User: A surface that mixes strand backbone, greasy side chains and charged groups asks a binder to bury nonpolar atoms without stranding polar ones. That is the problem at this site on the leucine-rich repeat protein soc-2 homolog from Ditrysia.

The target sequence is: MDYGKIANNVLHWNYRGFTEFPLQCLHGEEDEITDIYLKENLISRIPSDIGKLNNLESLYLSGNDITELPREISKLTRLKCLDLSGNRLQYIPDEIGEVRNLKFLILDENEVCELPLRIAELRMLRYLSVCGNHVVDMVCF

The starting minibinder, 64 residues long, is: MKKKYEEIIVLIDVSKEDLEKVKNQIISVFKTKLGFDLQKILPTELPKDEKKYRLRFIFIREVD

Structure prediction before any mutation:
């Protein structure tokens, strides 16, 4: 199955039934991608190679089965929007604080109990939503 | 001279037992460490869980 051709640096992969993050299909085009739409797939893991997407600005992964966010998220220095709503996250790594351009962080409908204090390093942040979770504390990990 | 403002919206669901602790921690992050002014906290009782509140924080900061 073709994963589709890249058009205007945006990957339109919503509702495709993917069970794995289809990073391997980019084949050296990693620097071209700015936006990835992967809403409502069956993805359980974000690979550490996500950090190779040097120009990524938006990552939409709502409605998957993701259980953790890899620390390599810190390499996405141009990322402005991260939507992980409707997943199975229990924590957010401290390395989220290194995503310095992040403006929108949506974590609704997960299983998060504690937020990382390094959220205080997100100087560009404009919207943080953590509805539908079980947050009891903010901690240093 | 026109003043420009940045706004941060924070939304979080918090149990009654943890309300004051989590509220104060959010304020510490955005007001104390990031230098925003807290404009408003708008609590809403969640309709299917009377022991939880949805807090909407509105933080604002003047920028040059």
């Amino acid at each position: 199955m073709d994963y589709g051709k890249i058009a205007n640096n945006v990957l339109h992969w919503n509702y495709r039934g993917f069970t794995e993050f289809p990073l391997q299909c980019l084949h050296g085009e990693e620097d071209e991608i700015t936006d990835i739409y992967l809403k409502e797939n069956l993805i359980s893991r974000i690979p550490s190679d996500i950090g190779k997407l040097n120009n990524l600005e938006s990552l939409y992964l709502s409605g998957n089965d993701i259980t953790e966010l890899p620390r390599e998220i810190s390499k996405l220095t141009r990322l402005k929007c991260l939507d992980l709503s409707g997943n199975r996250l229990q924590y957010i790594p401290d390395e989220i604080g290194e995503v310095r351009n992040l403006k929108f962080l949506i974590l609704d409908e997960n299983e998060v109990c504690e937020l990382p204090l390094r959220i205080a390093e997100l100087r560009m942040l404009r919207y943080l939503s953590v509805c539908g979770n079980h947050v009891v504390d903010m901690v240093c990990f | 001279m026109k003043k420009k403002y940045e706004e941060i919206i924070v939304l979080i669901d918090v149990s009654k037992e943890d309300l004051e602790k989590v509220k104060n921690q959010i304020i510490s992050v955005f007001k104390t460490k990031l230098g925003f002014d807290l404009q408003k906290i708008l609590p809403t009782e969640l309709p299917k869980d009377e022991k939880k509140y949805r807090l909407r924080f509105i933080f604002i900061r003047e920028v040059d």

How does it meet the site?

Advisor: Its first strand pairs with a target strand, and its first helix lies against the neighbouring surface. Every structure here, and every gain, loss or tie, is computed rather than measured. Residues numbered above 100 are the target's, and the rest are the binder's. Each mutant is built on and compared with the incumbent, the best design so far.

User: After Q25I, does binding go down?

Advisor: No, it is predicted to stay level, so the starting design stays. Q25, on the helix, hydrogen-bonds to target D137 and the backbone of M138. Isoleucine only rests against those residues, and K21 also loses its bond to the V136 backbone. Nonpolar contact, including a new one between I12 and V130, may compensate.

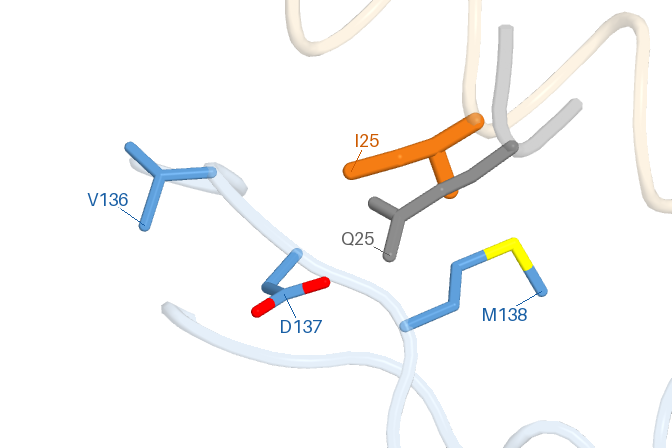
Q25I beside target V136, D137 and M138, with the old side chain gray, the new one orange and the target's residues blue. These views use one predicted model apiece and draw its polar contacts as dashes; the discussion ignores those that don't recur across predictions.

User: Gain, loss or no change from E7L+F30L?

Advisor: A large predicted loss. Position 7, on the first strand, only grazes target R126 with either side chain. On the helix, F30 lies against L125, whereas leucine finds no lasting contact. That makes the missing ring the likelier cause, though the substitutions are not separated.

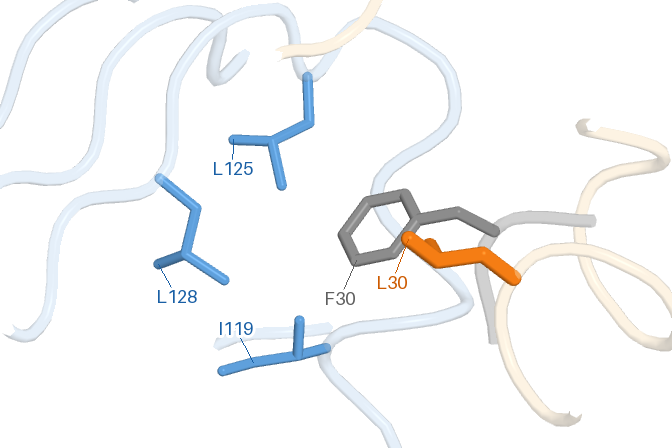
F30L with target I119, L125 and L128.

User: Does I9P make the association less stable?

Advisor: Yes, it is predicted to become less stable. I9 forms backbone hydrogen bonds with target R126 and L128. Proline keeps the L128 bond and the contact with Y127, but the R126 bond goes, and I8 leaves L125. Proline has no amide hydrogen to donate, which probably frays the strand pairing despite new contacts elsewhere.

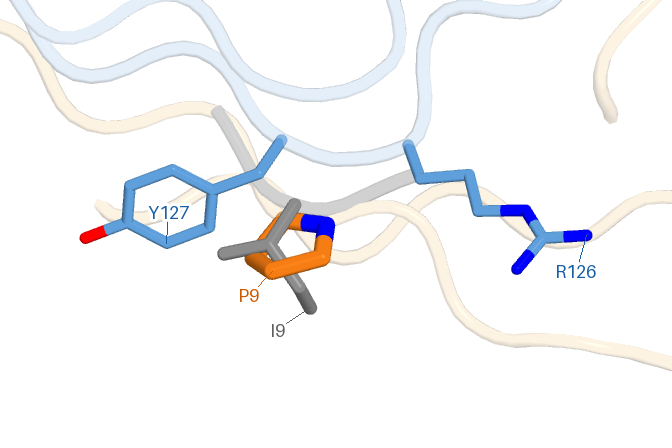
I9P next to target R126 and Y127.

User: Would V10W+D18M tighten or loosen the grip?

Advisor: Loosen it greatly, by prediction. V10 on the strand touches target L128, and D18 on the helix touches V136, but the mutant has no reliable placement to compare. Tryptophan may be too bulky for the valine's space, although methionine could share the blame.

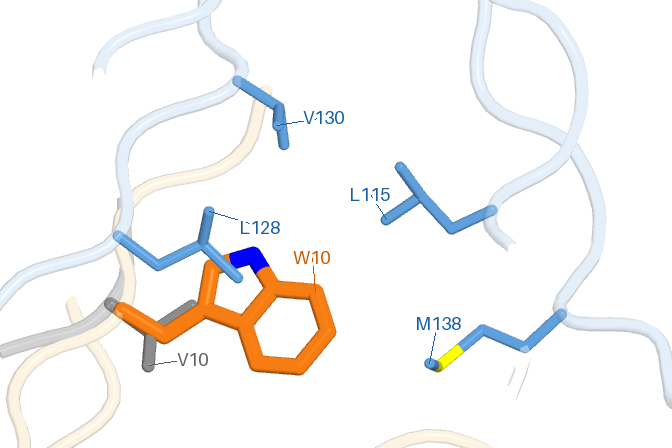
V10W among target L115, L128, V130 and M138.

User: Does binding fall after L11V+F30P?

Advisor: Yes, predicted binding falls steeply. V11 keeps the leucine's backbone bonds to target L128 and V130 and its contacts with Y127 and S129, adding C131. P30 loses hold of L125, and other contacts shift around the helix. Proline both removes the ring and tends to break helices, so it is the stronger suspect.

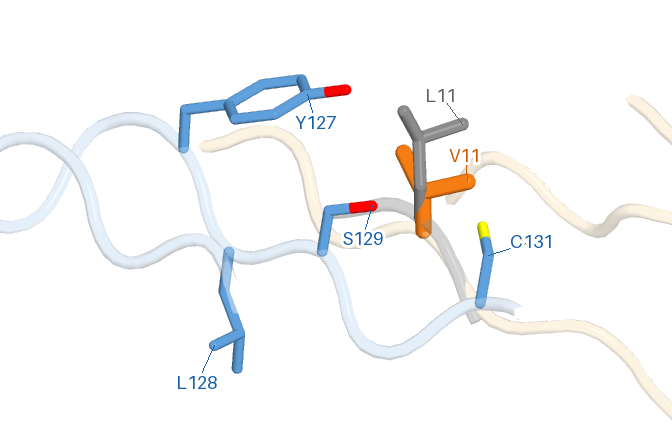
L11V with target Y127, L128, S129 and C131.

User: Is D18H a gain, a loss or no change?

Advisor: A predicted gain, and this mutant becomes the incumbent. Both side chains touch target V136, so the contacts alone don't explain it. A largely uncharged ring may suit that nonpolar neighbour better than a carboxylate does.

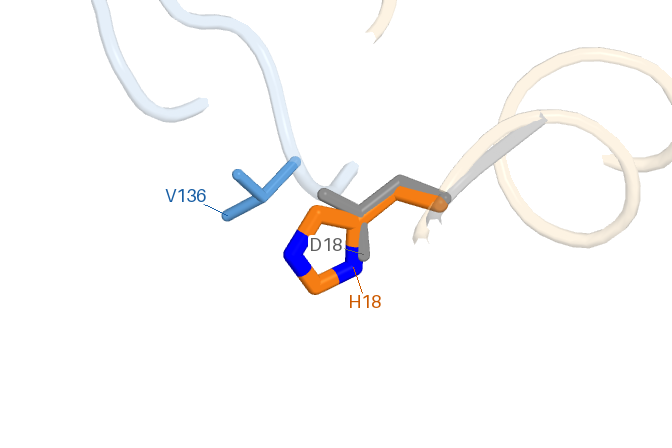
D18H beside target V136.

User: Does I26F destabilize the association?

Advisor: No, modelled stability is about the same, and the substitution is not kept. I26, on the helix, touches target M138, and phenylalanine reaches L115 as well. Meanwhile V29 leaves I119 and A120, and F30 leaves L128. The larger ring seems to gain contact at its neighbours' expense.

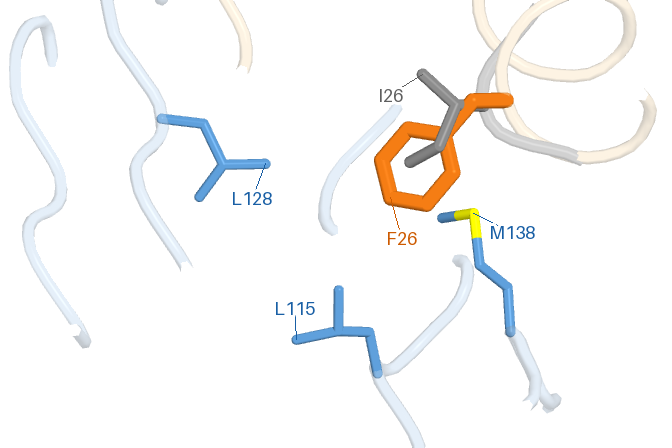
I26F with target L115, L128 and M138.

User: Would I12V tighten the hold or loosen it?

Advisor: Neither, the prediction suggests, so I12 stays. Valine preserves this strand position's contact with target V135. L11 picks up C131, while I26 loses M138 and F30 loses L128. A slightly smaller branched hydrophobe apparently does the same job.

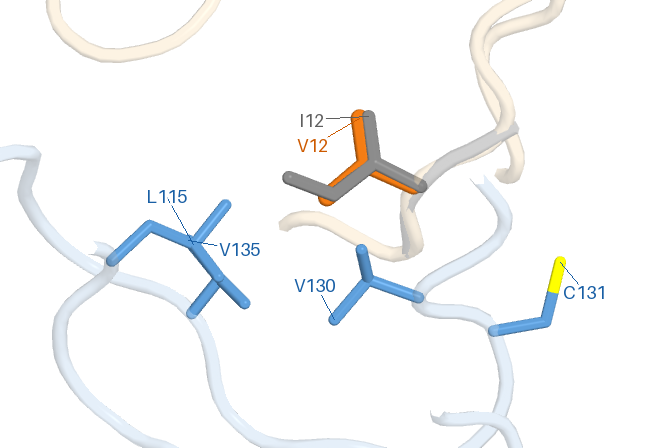
I12V among target L115, V130, C131 and V135.

User: Does binding drop with D13F?

Advisor: Yes, it is predicted to drop sharply. D13, on the first strand, sits against target C131 and hydrogen-bonds to the backbone of G132. With phenylalanine, no dependable complex emerges. The ring cannot make that bond and may also crowd the loop.

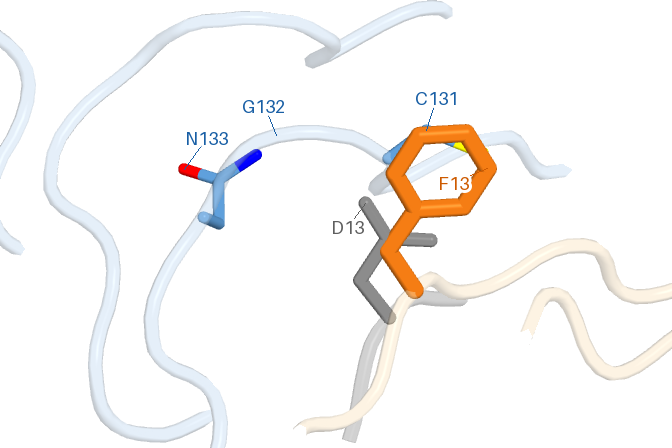
D13F at target C131, G132 and N133.

User: Gain, loss or no change with L11V+F30M?

Advisor: A predicted loss. V11 again preserves the strand pairing and adds target C131. F30 touches L125 and L128 in the incumbent, but methionine settles on neither, and I26 and V29 lose contacts too. A flexible chain seems a poor replacement for the ring, though valine's share remains unknown.

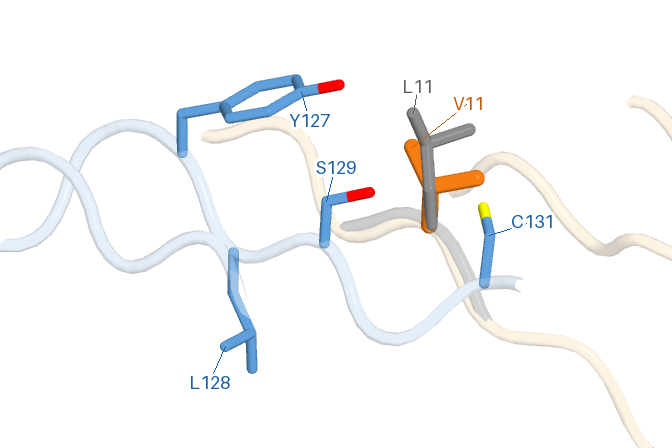
L11V against target Y127, L128, S129 and C131.

User: Is the association less stable with E6N+I8T?

Advisor: No, computed stability is about the same, and neither substitution is carried forward. Asparagine gives up the salt bridge from E6 to target R126. Threonine keeps the I8 contact with R126 and trades nonpolar contact with L125 for a hydrogen bond to its backbone. This end of the strand appears accommodating, unless the effects cancel.

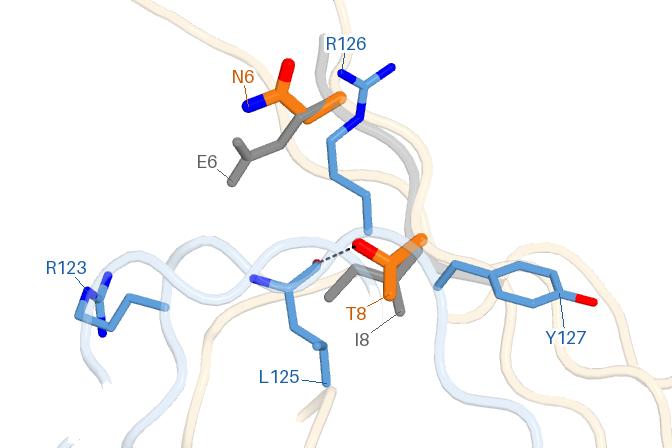
I8T and E6N near target R123, L125, R126 and Y127.

User: Would D13V+H18V tighten or loosen the grip?

Advisor: Loosen it considerably, in the model. V13 still touches target C131 but loses the bond to G132. V18 still touches V136, while V29, F30 and K33 shed contacts further along the helix. The lost bond is a plausible cause, consistent with D13F, but the favorable histidine disappears too.

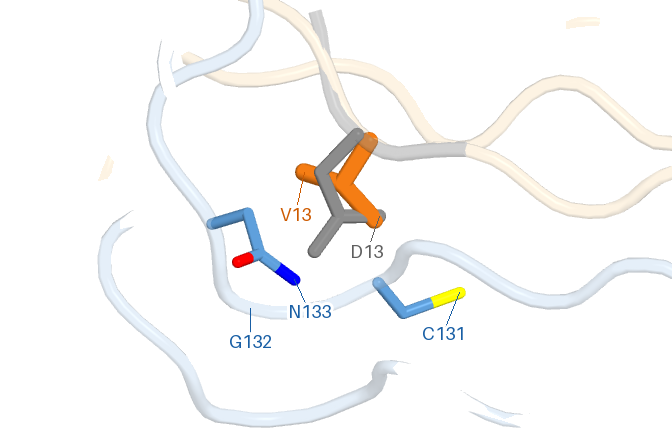
D13V beside target C131, G132 and N133.

User: After I8L+V22I, does binding go down?

Advisor: No, it is predicted to go up, making this the new incumbent. L8 keeps the strand's contacts with target L125 and R126. On the helix, I22 extends from V136 to D137. F30 gains A120 and L34 gains L122, while I26 loses M138, V29 loses I119 and F30 loses L128. The helix may seat better, but neither substitution can be credited alone.

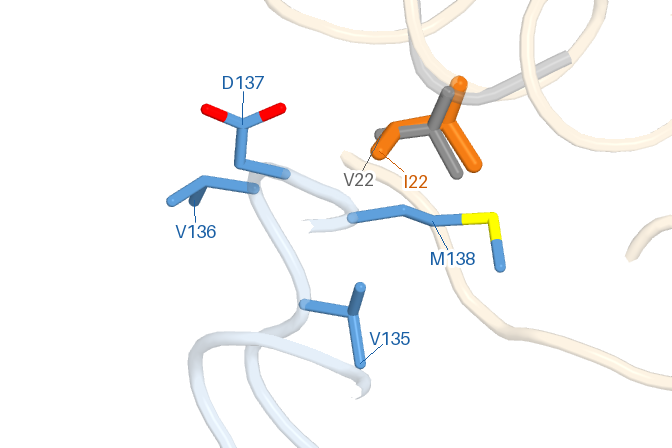
V22I with target V135, V136, D137 and M138.

User: Does L11E+K33N bring gain, loss or no change?

Advisor: No predicted change, so the incumbent stands. Glutamate retains the leucine's backbone pairing and contacts, and adds a hydrogen bond to target Y127. On the helix, asparagine still touches A120 but forfeits the K33 salt bridge to E121. These may offset each other, or both may matter little.

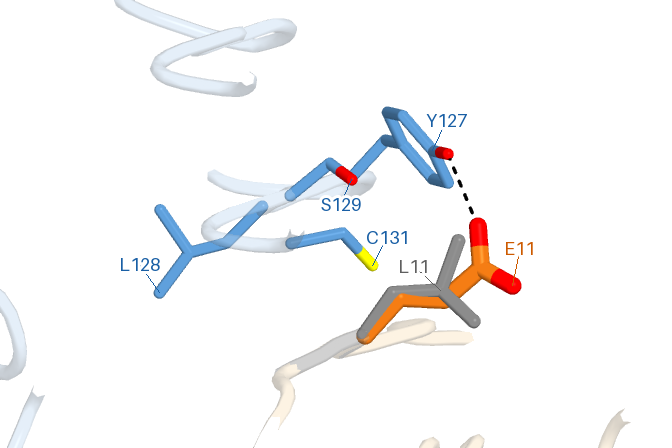
L11E with target Y127, L128, S129 and C131.

User: Does I12N make the association less stable?

Advisor: Yes, far less stable by prediction. I12 rests on target V135, while the asparagine mutant finds no convincing placement. Since valine is tolerated, the likely problem is polarity: an amide is costly to bury against nonpolar side chains.

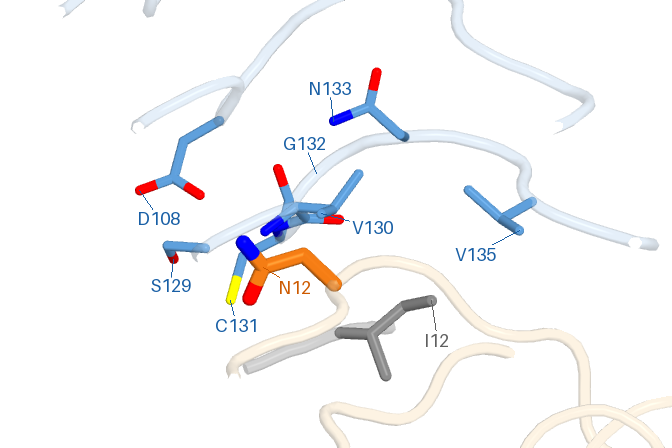
I12N laid onto the earlier design's pose, near target V130, C131 and V135.

User: Would L11E+V29A tighten the hold or loosen it?

Advisor: Probably neither, as modelled, and the pair is not adopted. E11 again hydrogen-bonds to target Y127 with the pairing intact. V29 sits against A120 and M138, whereas alanine merely brushes those and L117. That helix contact seems dispensable, at least alongside E11.

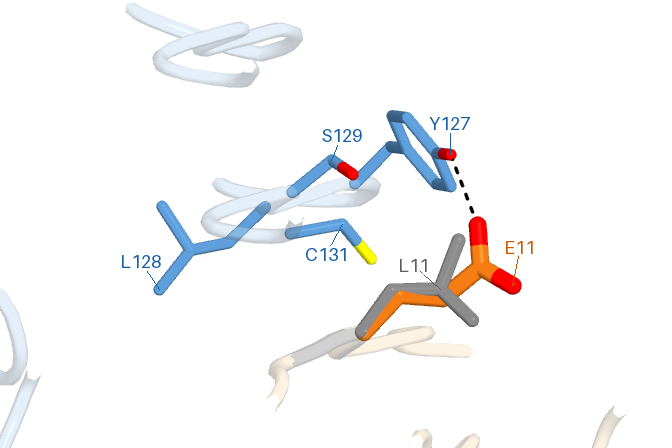
L11E beside target Y127, L128, S129 and C131.

User: Does binding decline after I12V+K33N?

Advisor: No, predicted binding stays level, and the incumbent remains. V12 keeps target V135, and L11 gains C131. N33 keeps A120 without the bridge to E121. With no E11 to compensate here, that salt bridge appears to contribute little.

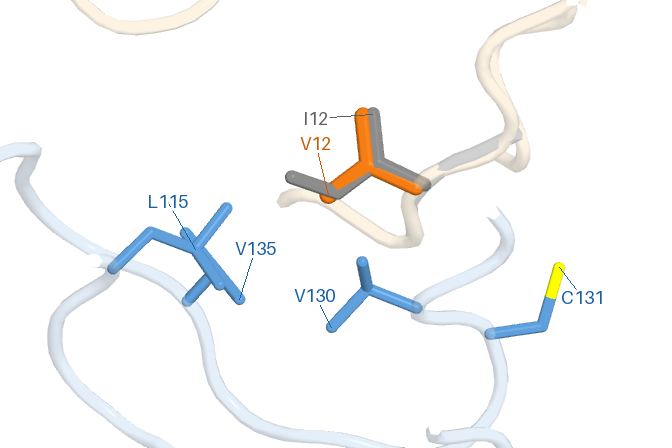
I12V with target L115, V130, C131 and V135.

User: Gain, loss or no change from V10I+L11E?

Advisor: No change is predicted, so neither is kept. I10 touches target L128 as valine does, and E11 bonds to Y127. V29 moves from A120 and M138 to L117, and F30 leaves L125. Position 10 evidently has room for an extra methyl group, though the helix contacts rearrange.

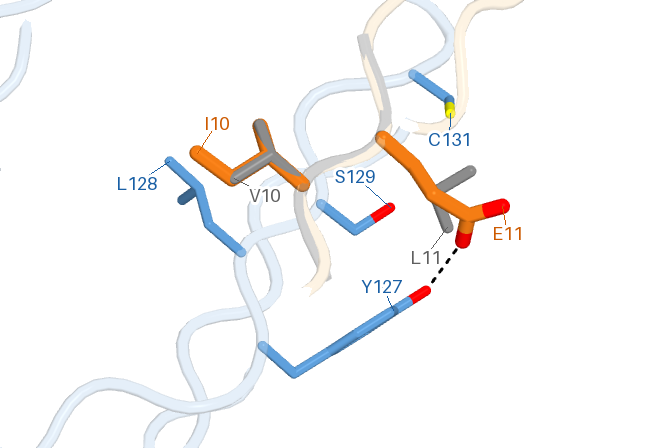
L11E and V10I with target Y127, L128, S129 and C131.

User: Which design comes out best overall?

Advisor: The one carrying I8L+D18H+V22I. It is predicted to bind far better than the start, with a confidently modelled interface.

Its sequence is: MKKKYEELIVLIDVSKEHLEKIKNQIISVFKTKLGFDLQKILPTELPKDEKKYRLRFIFIREVD

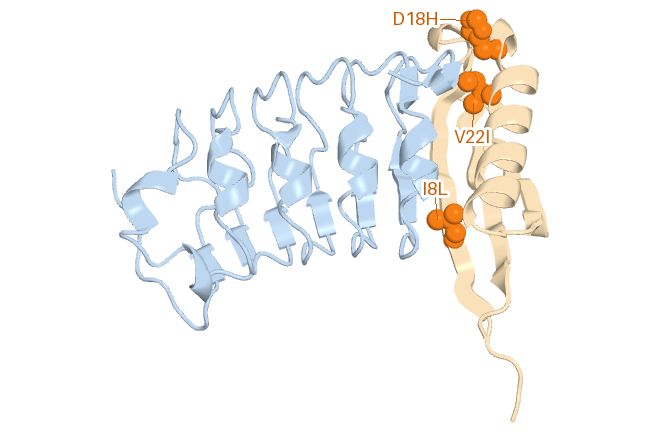
The whole final complex, with the target pale blue, the binder pale orange and side chains that differ from the start as orange spheres.

User: What does this target want from a binder?

Advisor: The predictions favor an unbroken strand pairing, from binder positions 9 and 11 to target R126, L128 and V130. Along that strand they favor valine or isoleucine at 10 and 12, facing L128 and V135, and aspartate at 13 to bond with the G132 backbone. Position 11 accepts leucine or glutamate.

On the helix, they favor histidine at 18 against V136, and isoleucine at 22 together with leucine at strand position 8. Phenylalanine at 30, near A120 and L125, looks worth keeping: every mutant replacing it fares worse, though each carries a second substitution. Positions 25, 26 and 29 are more forgiving, and the salt bridges from 6 and 33 appear optional.

The predictions argue against proline at 9, a polar amide at 12 and hydrophobic replacements at 13. Less certainly, because the evidence comes from paired substitutions, they also disfavor tryptophan at 10 and proline within the helix.